A nanobody against an archaeal plasmid stabilization system protein

The target is an archaeal plasmid stabilization system protein, or possibly one domain of it: MFSVLIHPDVAKFLDKLSEEDRRRCVEALRRLKEDPFTPHPGADIKKLKGRDKTMYRLRVGDFRFEYFVEGNTVYVVEAFRRGRGYR

The starting nanobody, numbered sequentially along its chain, is: QVQLQESGGGLVQAGGSLRLSCAASEHLDRFYGMGWFRQAPGKEREFVAAIDLIFDITYYADSVKGRFTISRDNAKRTQYLQMSSLKPEDTAVYYCAASERVSLLRKVEAYKYWGQGTQVTVSS

Every structure and binding outcome described here comes from computation, with no experimental measurement.

The first variant is V102K. In the binder's CDR3 loop, Val102 packs against target Ala11 and Leu14, while its backbone hydrogen-bonds to target Asp15. The replacement is predicted to diminish binding, and the complex cannot be modelled with confidence. A long, charged lysine probably suits this small nonpolar patch less well than valine does. The starting design remains the running best.

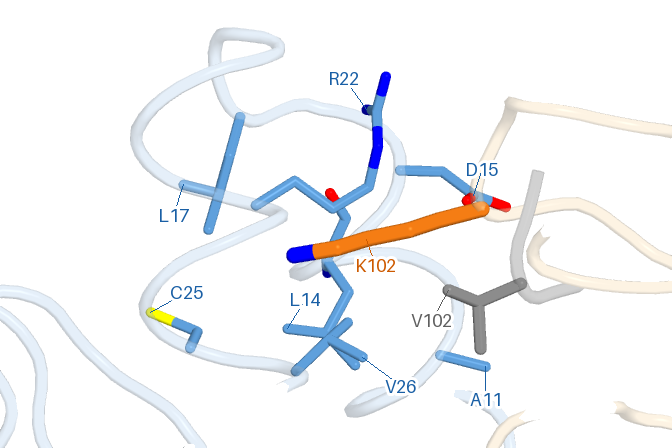
V102K laid onto the earlier design's pose near target Ala11, Leu14 and Asp15, with the old side chain gray, the new one orange and target residues blue. In every panel, a dashed line is a polar contact in that particular model; the text counts only contacts that most of the models share.

D29Q changes the binder's Asp29, a CDR1 residue that only grazes target Arg30. Predicted binding falls, and no dependable pose emerges. Glutamine removes a negative charge near an arginine, so a lost attraction may contribute, although so faint a contact is thin evidence.

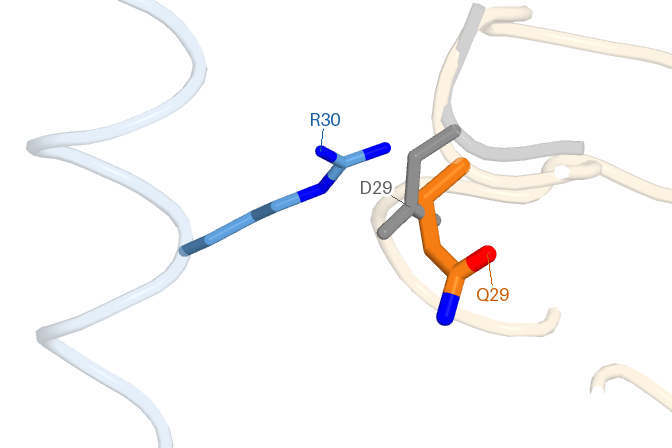
D29Q beside target Arg30.

In CDR2, the binder's Leu53 also lies at the fringe of target Arg30. Replacing it in L53D is predicted to diminish binding and leaves the nanobody's placement uncertain. An aspartate might have paired with the arginine, but nearness to an opposite charge does not guarantee a salt bridge. The contacts do not explain this result.

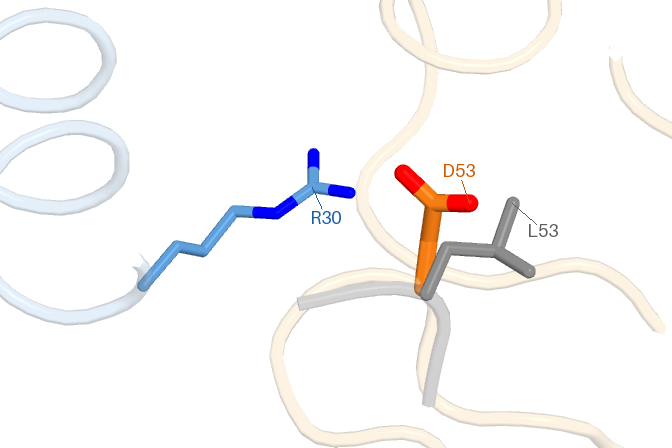
L53D with target Arg30.

The variant I54M alters the neighboring CDR2 residue, Ile54, which rests on Val26 in a target helix. Predicted binding is essentially unchanged. Methionine still packs on Val26, apparently supplying an adequate nonpolar surface. Elsewhere, the binder's Arg30 is no longer close to the like charge of target Arg23, and its Arg101 stops packing on target Asp15. These shifts may offset each other, and the replacement is not carried forward.

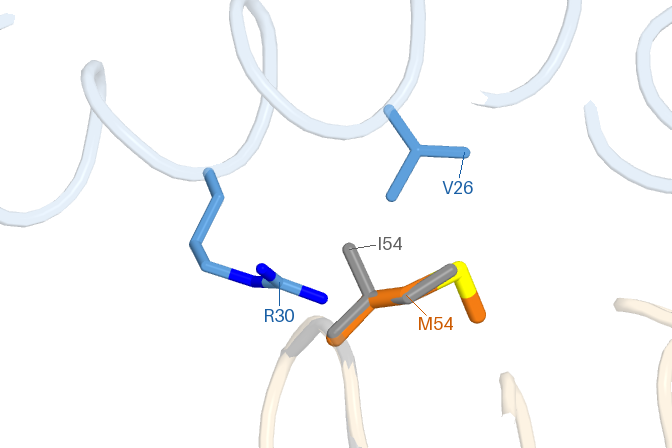
I54M near target Val26 and Arg30.

R101I replaces a CDR3 arginine that packs on target Asp15 and hydrogen-bonds to its backbone, but also sits near the positive charge of target Arg22. The variant is predicted to diminish binding, and yields no reliable structure of the complex. Isoleucine would remove the repulsion, yet its side chain cannot donate a hydrogen bond. The interaction with Asp15 seems to be worth more than the relief.

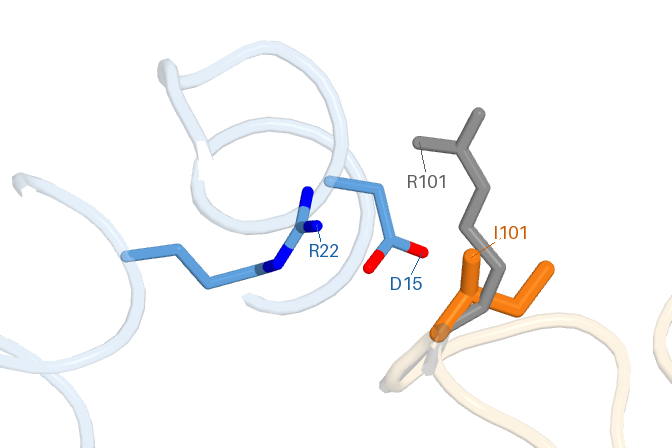
R101I with target Asp15 and Arg22.

Further along CDR3, S103F changes a serine that packs on target Ala11 and hydrogen-bonds to target Asp15 through both backbone and side chain. Binding is expected to weaken, with no convincing pose found. Phenylalanine lacks the hydroxyl that engages the carboxylate, and its ring may also crowd the helix.

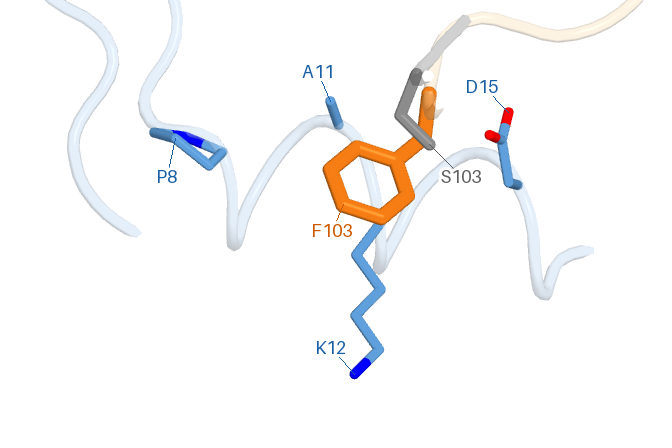
S103F near target Pro8, Ala11, Lys12 and Asp15.

The binder's Phe55, in CDR2, packs against target Val4, Ile6 and Leu29, where a strand runs beside a helix. F55V is predicted to diminish binding, and the modelled docking becomes unreliable. Valine is probably too short to reproduce the ring's contacts, and it offers no polar group that could make a different interaction.

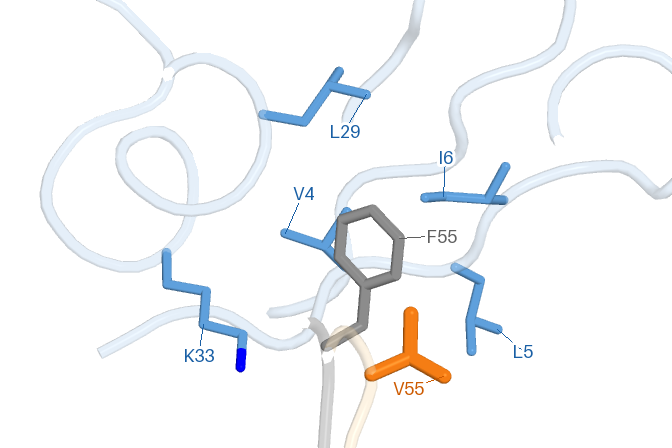
F55V near target Val4, Leu5, Ile6, Leu29 and Lys33.

F55Y keeps the ring that touches target Val4, Ile6 and Leu29 and adds a hydroxyl to it. This variant is also predicted to diminish binding, with no trustworthy pose. A hydroxyl fixed at the end of a rigid ring may lack either room or a hydrogen-bonding partner here.

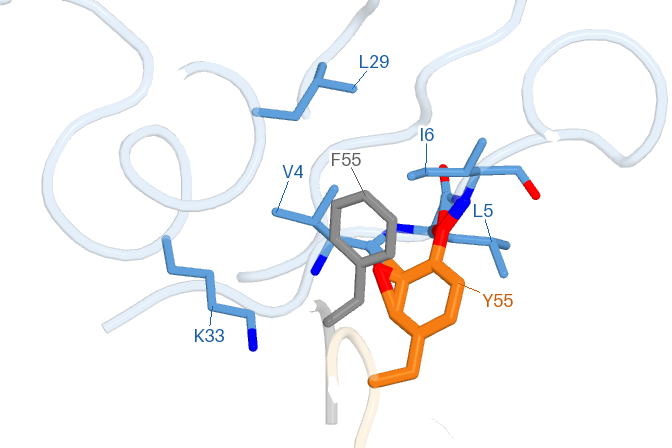
F55Y with target Val4, Leu5, Ile6, Leu29 and Lys33.

Back in CDR1, F31Q replaces a phenylalanine that makes only marginal contact with target Arg30. The prediction is for diminished binding and a poorly defined complex. Direct contacts do not account for this. The ring may help to shape the binder's own loop, a role that glutamine could fail to fill.

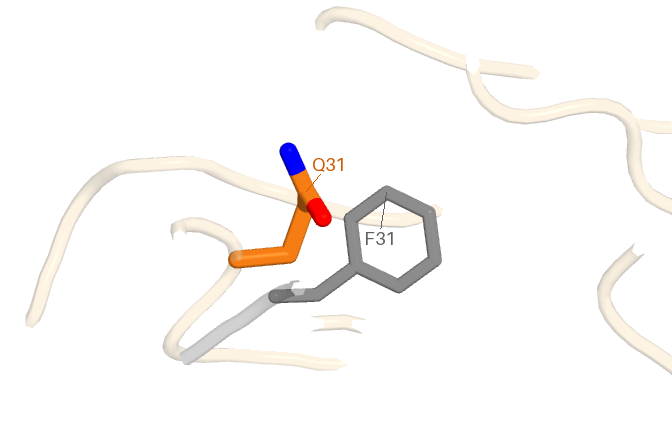
F31Q, with no target residue close enough to be drawn.

V102G removes the binder side chain that lies against target Ala11 and Leu14, at a position whose backbone bonds to target Asp15. It is predicted to diminish binding, and no credible pose results. Glycine could in principle keep the backbone bond, but it would leave the patch uncovered and loosen the loop. Together with the lysine result, this suggests a preference for a compact nonpolar side chain.

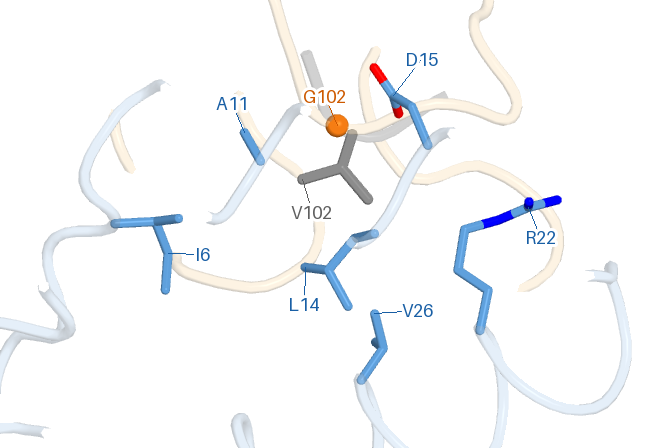
V102G near target Ala11, Leu14, Asp15 and Val26.

The binder's Tyr32, in CDR1, lies against target Arg22 and Val26. With Y32W, computed binding declines and the arrangement of the two proteins is unresolved. Tryptophan remains aromatic, but its larger ring system has a different outline and no hydroxyl, so it may fit the helix surface less well.

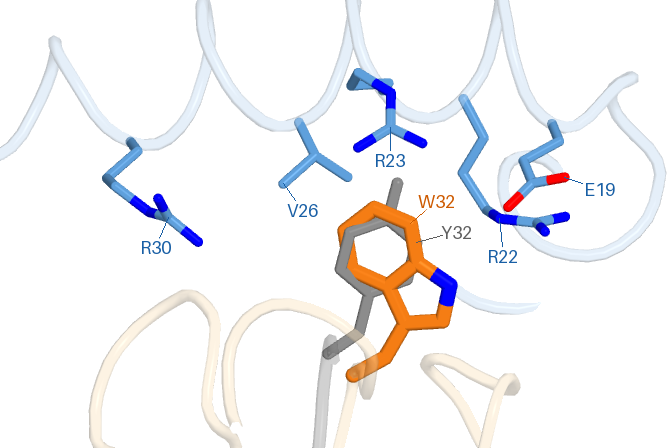
Y32W near target Glu19, Arg22, Arg23, Val26 and Arg30.

E100W changes a CDR3 glutamate that sits close to the like charge of target Glu19. The replacement is predicted to diminish binding, and the nanobody has no well-supported position on the target. Tryptophan would end the repulsion, but a bulky ring is probably a poor match for the charged surroundings of target Glu19 and Arg22.

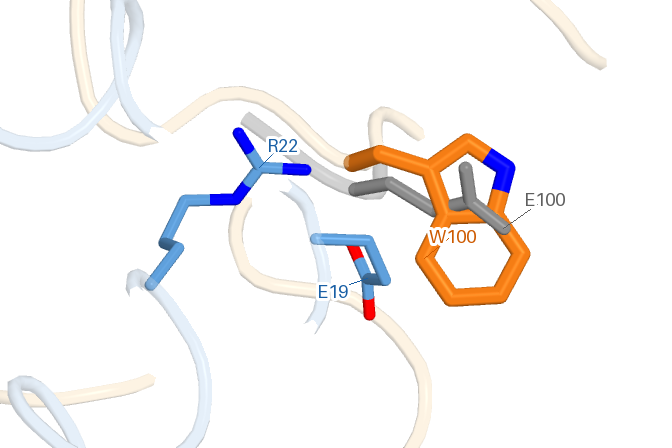
E100W with target Glu19 and Arg22.

I54D puts a carboxylate where the binder's Ile54 packs on target Val26. Predicted binding drops, without a dependable model of the complex. Target Arg30 and Lys33 are nearby, but the immediate partner is nonpolar, and shielding an aspartate from water against valine is likely to be costly.

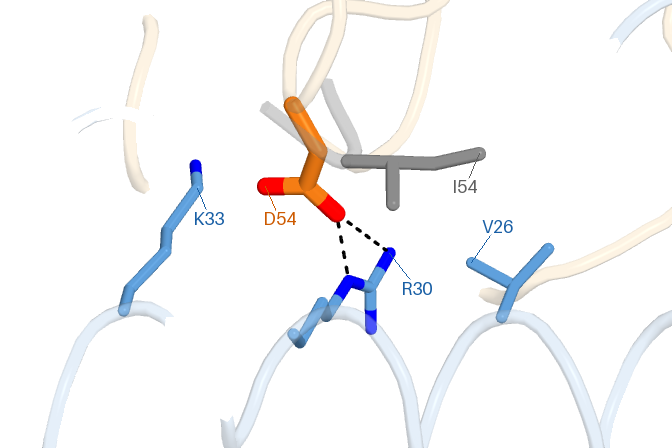
I54D near target Val26, Arg30 and Lys33.

I54L exchanges the same isoleucine, resting on target Val26, for its isomer. This too is predicted to diminish binding and gives no reliable pose. Because methionine is tolerated, nonpolar character alone cannot be the rule. Leucine branches further from the backbone than isoleucine and is less adaptable than methionine, so shape may decide the matter.

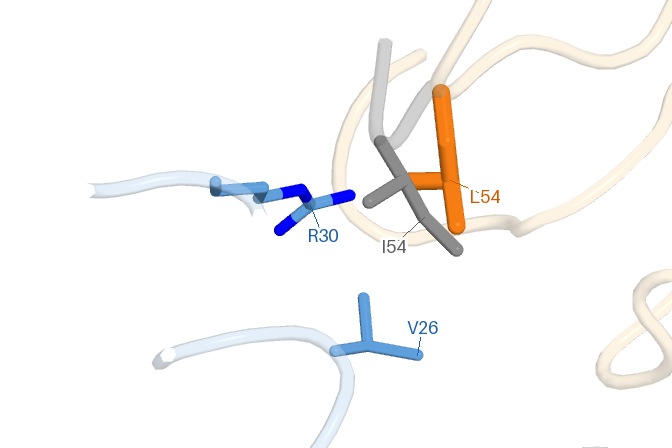
I54L beside target Val26 and Arg30.

F55E substitutes an acidic side chain for the CDR2 ring that packs on target Val4, Ile6 and Leu29. It is predicted to boost binding greatly, and becomes the running best. Glu55 packs along target Leu5 and Ile6 and hydrogen-bonds to the backbone of Ile6. Elsewhere, the backbones of the binder's Asp29, Phe31 and Leu53 gain hydrogen bonds to target Arg30, while its Ser103 loses contact with target Ala11.

The likely explanation is that the target strand offers a free backbone NH, which a carboxylate on a flexible stem can reach and which neither valine nor tyrosine seems able to use. The new bonds around target Arg30 suggest that the whole nanobody settles slightly differently. A site that looks purely hydrophobic can thus reward a polar group when its backbone is accessible.

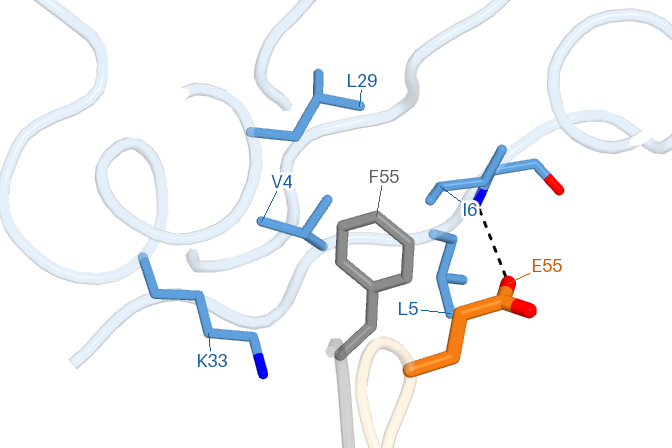
F55E with target Val4, Leu5, Ile6, Leu29 and Lys33.

On the running best, now carrying F55E, Y32H replaces the binder tyrosine that packs on target Arg22 and Val26. Predicted binding diminishes sharply, and the pose is no longer well defined. Histidine is smaller and more polar, and probably covers these residues poorly. Since tryptophan also fares worse, the position appears to favor tyrosine's particular size and shape.

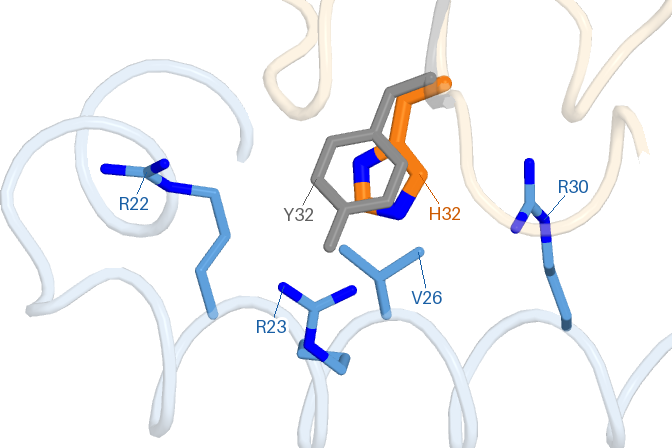
Y32H laid onto the earlier design's pose, near target Arg22, Arg23, Val26 and Arg30.

S103G trims the binder's Ser103, which in the running best hydrogen-bonds to target Asp15 through its hydroxyl and its backbone. A large loss of binding is predicted, with no convincing complex. Both glycine and phenylalanine lack the hydroxyl, and both are disfavored despite their very different sizes. This points to the side-chain hydrogen bond, though glycine's flexibility may add to the cost.

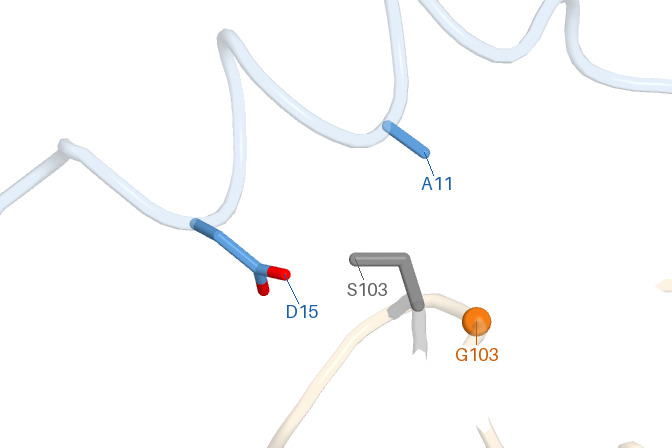
S103G near target Ala11 and Asp15.

E100D shortens the binder's Glu100 by one methylene group. In the running best, this residue lies near target Glu19 and hydrogen-bonds through its backbone to target Arg22. The replacement is predicted to boost binding, and it joins F55E in the new running best. Asp100 keeps the bond to Arg22 but is no longer close to Glu19, and the binder's Tyr32 gains a hydrogen bond to the backbone of target Arg23. The shorter side chain plausibly eases the repulsion without adding the bulk of tryptophan.

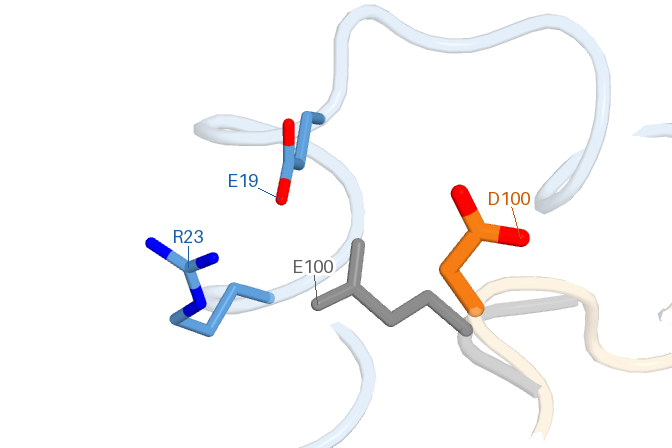
E100D with target Glu19 and Arg23.

E55V changes the binder's Glu55, which packs on target Leu5 and Ile6 and hydrogen-bonds to the Ile6 backbone. The variant is predicted to diminish binding severely, and no reliable pose remains. Valine cannot accept that hydrogen bond and has less reach along the strand. It is therefore disfavored against both phenylalanine and glutamate, and Glu55 is kept.

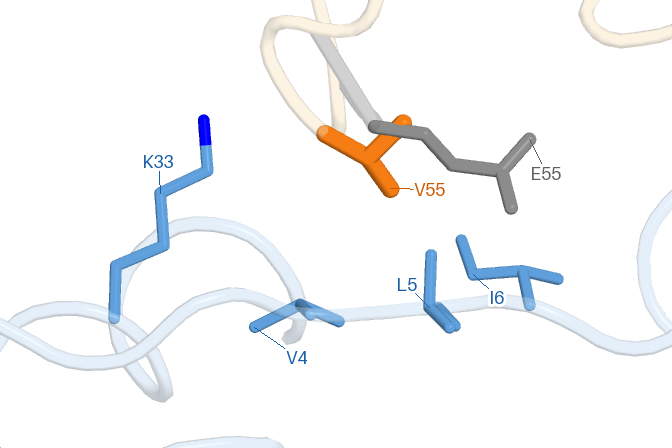
E55V near target Val4, Leu5, Ile6 and Lys33.

The best design overall carries F55E+E100D. It is predicted to bind far better than the starting nanobody, although its interface is modelled with only moderate confidence. Its sequence is: QVQLQESGGGLVQAGGSLRLSCAASEHLDRFYGMGWFRQAPGKEREFVAAIDLIEDITYYADSVKGRFTISRDNAKRTQYLQMSSLKPEDTAVYYCAASDRVSLLRKVEAYKYWGQGTQVTVSS

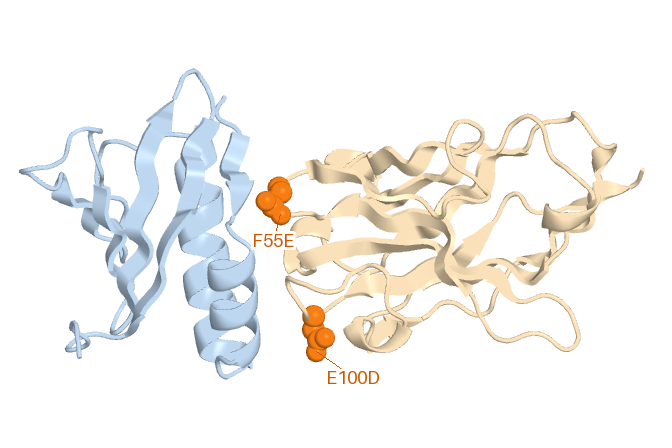
The whole final complex, with the target pale blue, the binder pale orange and the side chains changed by F55E+E100D as orange spheres.

The predictions favor a binder that spans the target's strand at Leu5 and Ile6 and its helical surface from Ala11 to Lys33. At the strand, they favor glutamate at binder position 55, able both to pack and to accept a backbone hydrogen bond. Beside it, Ile54 covers target Ile6 and Val26, with methionine an apparently neutral alternative on the starting design, and Asp56 forms a salt bridge with target Lys33. Target Arg30 is held by the backbones of binder residues 29, 31 and 53, where the original aspartate, phenylalanine and leucine are each preferred to the one alternative tried.

Along the helices, the predictions favor tyrosine at binder position 32 against target Arg22 and Val26, and a short aspartate at 100 that stays clear of target Glu19. Around target Asp15 they favor arginine at 101, a compact valine at 102 to cover target Ala11 and Leu14, and a serine hydroxyl at 103. Like charges remain between binder Arg30 and target Arg23, and between framework Arg72 and target Lys33, but replacements at those binder positions are untested.

The predictions discourage charged residues against the nonpolar patches at positions 54 and 102, bulky rings at 100 and 103, glycine at 102 and 103, and valine at 55. They also caution against assuming that similar residues are interchangeable, since leucine at 54, tyrosine at 55 and other aromatic rings at 32 are all expected to weaken binding. Most disfavored variants lack a dependable pose, so these preferences are better supported than the explanations offered for them.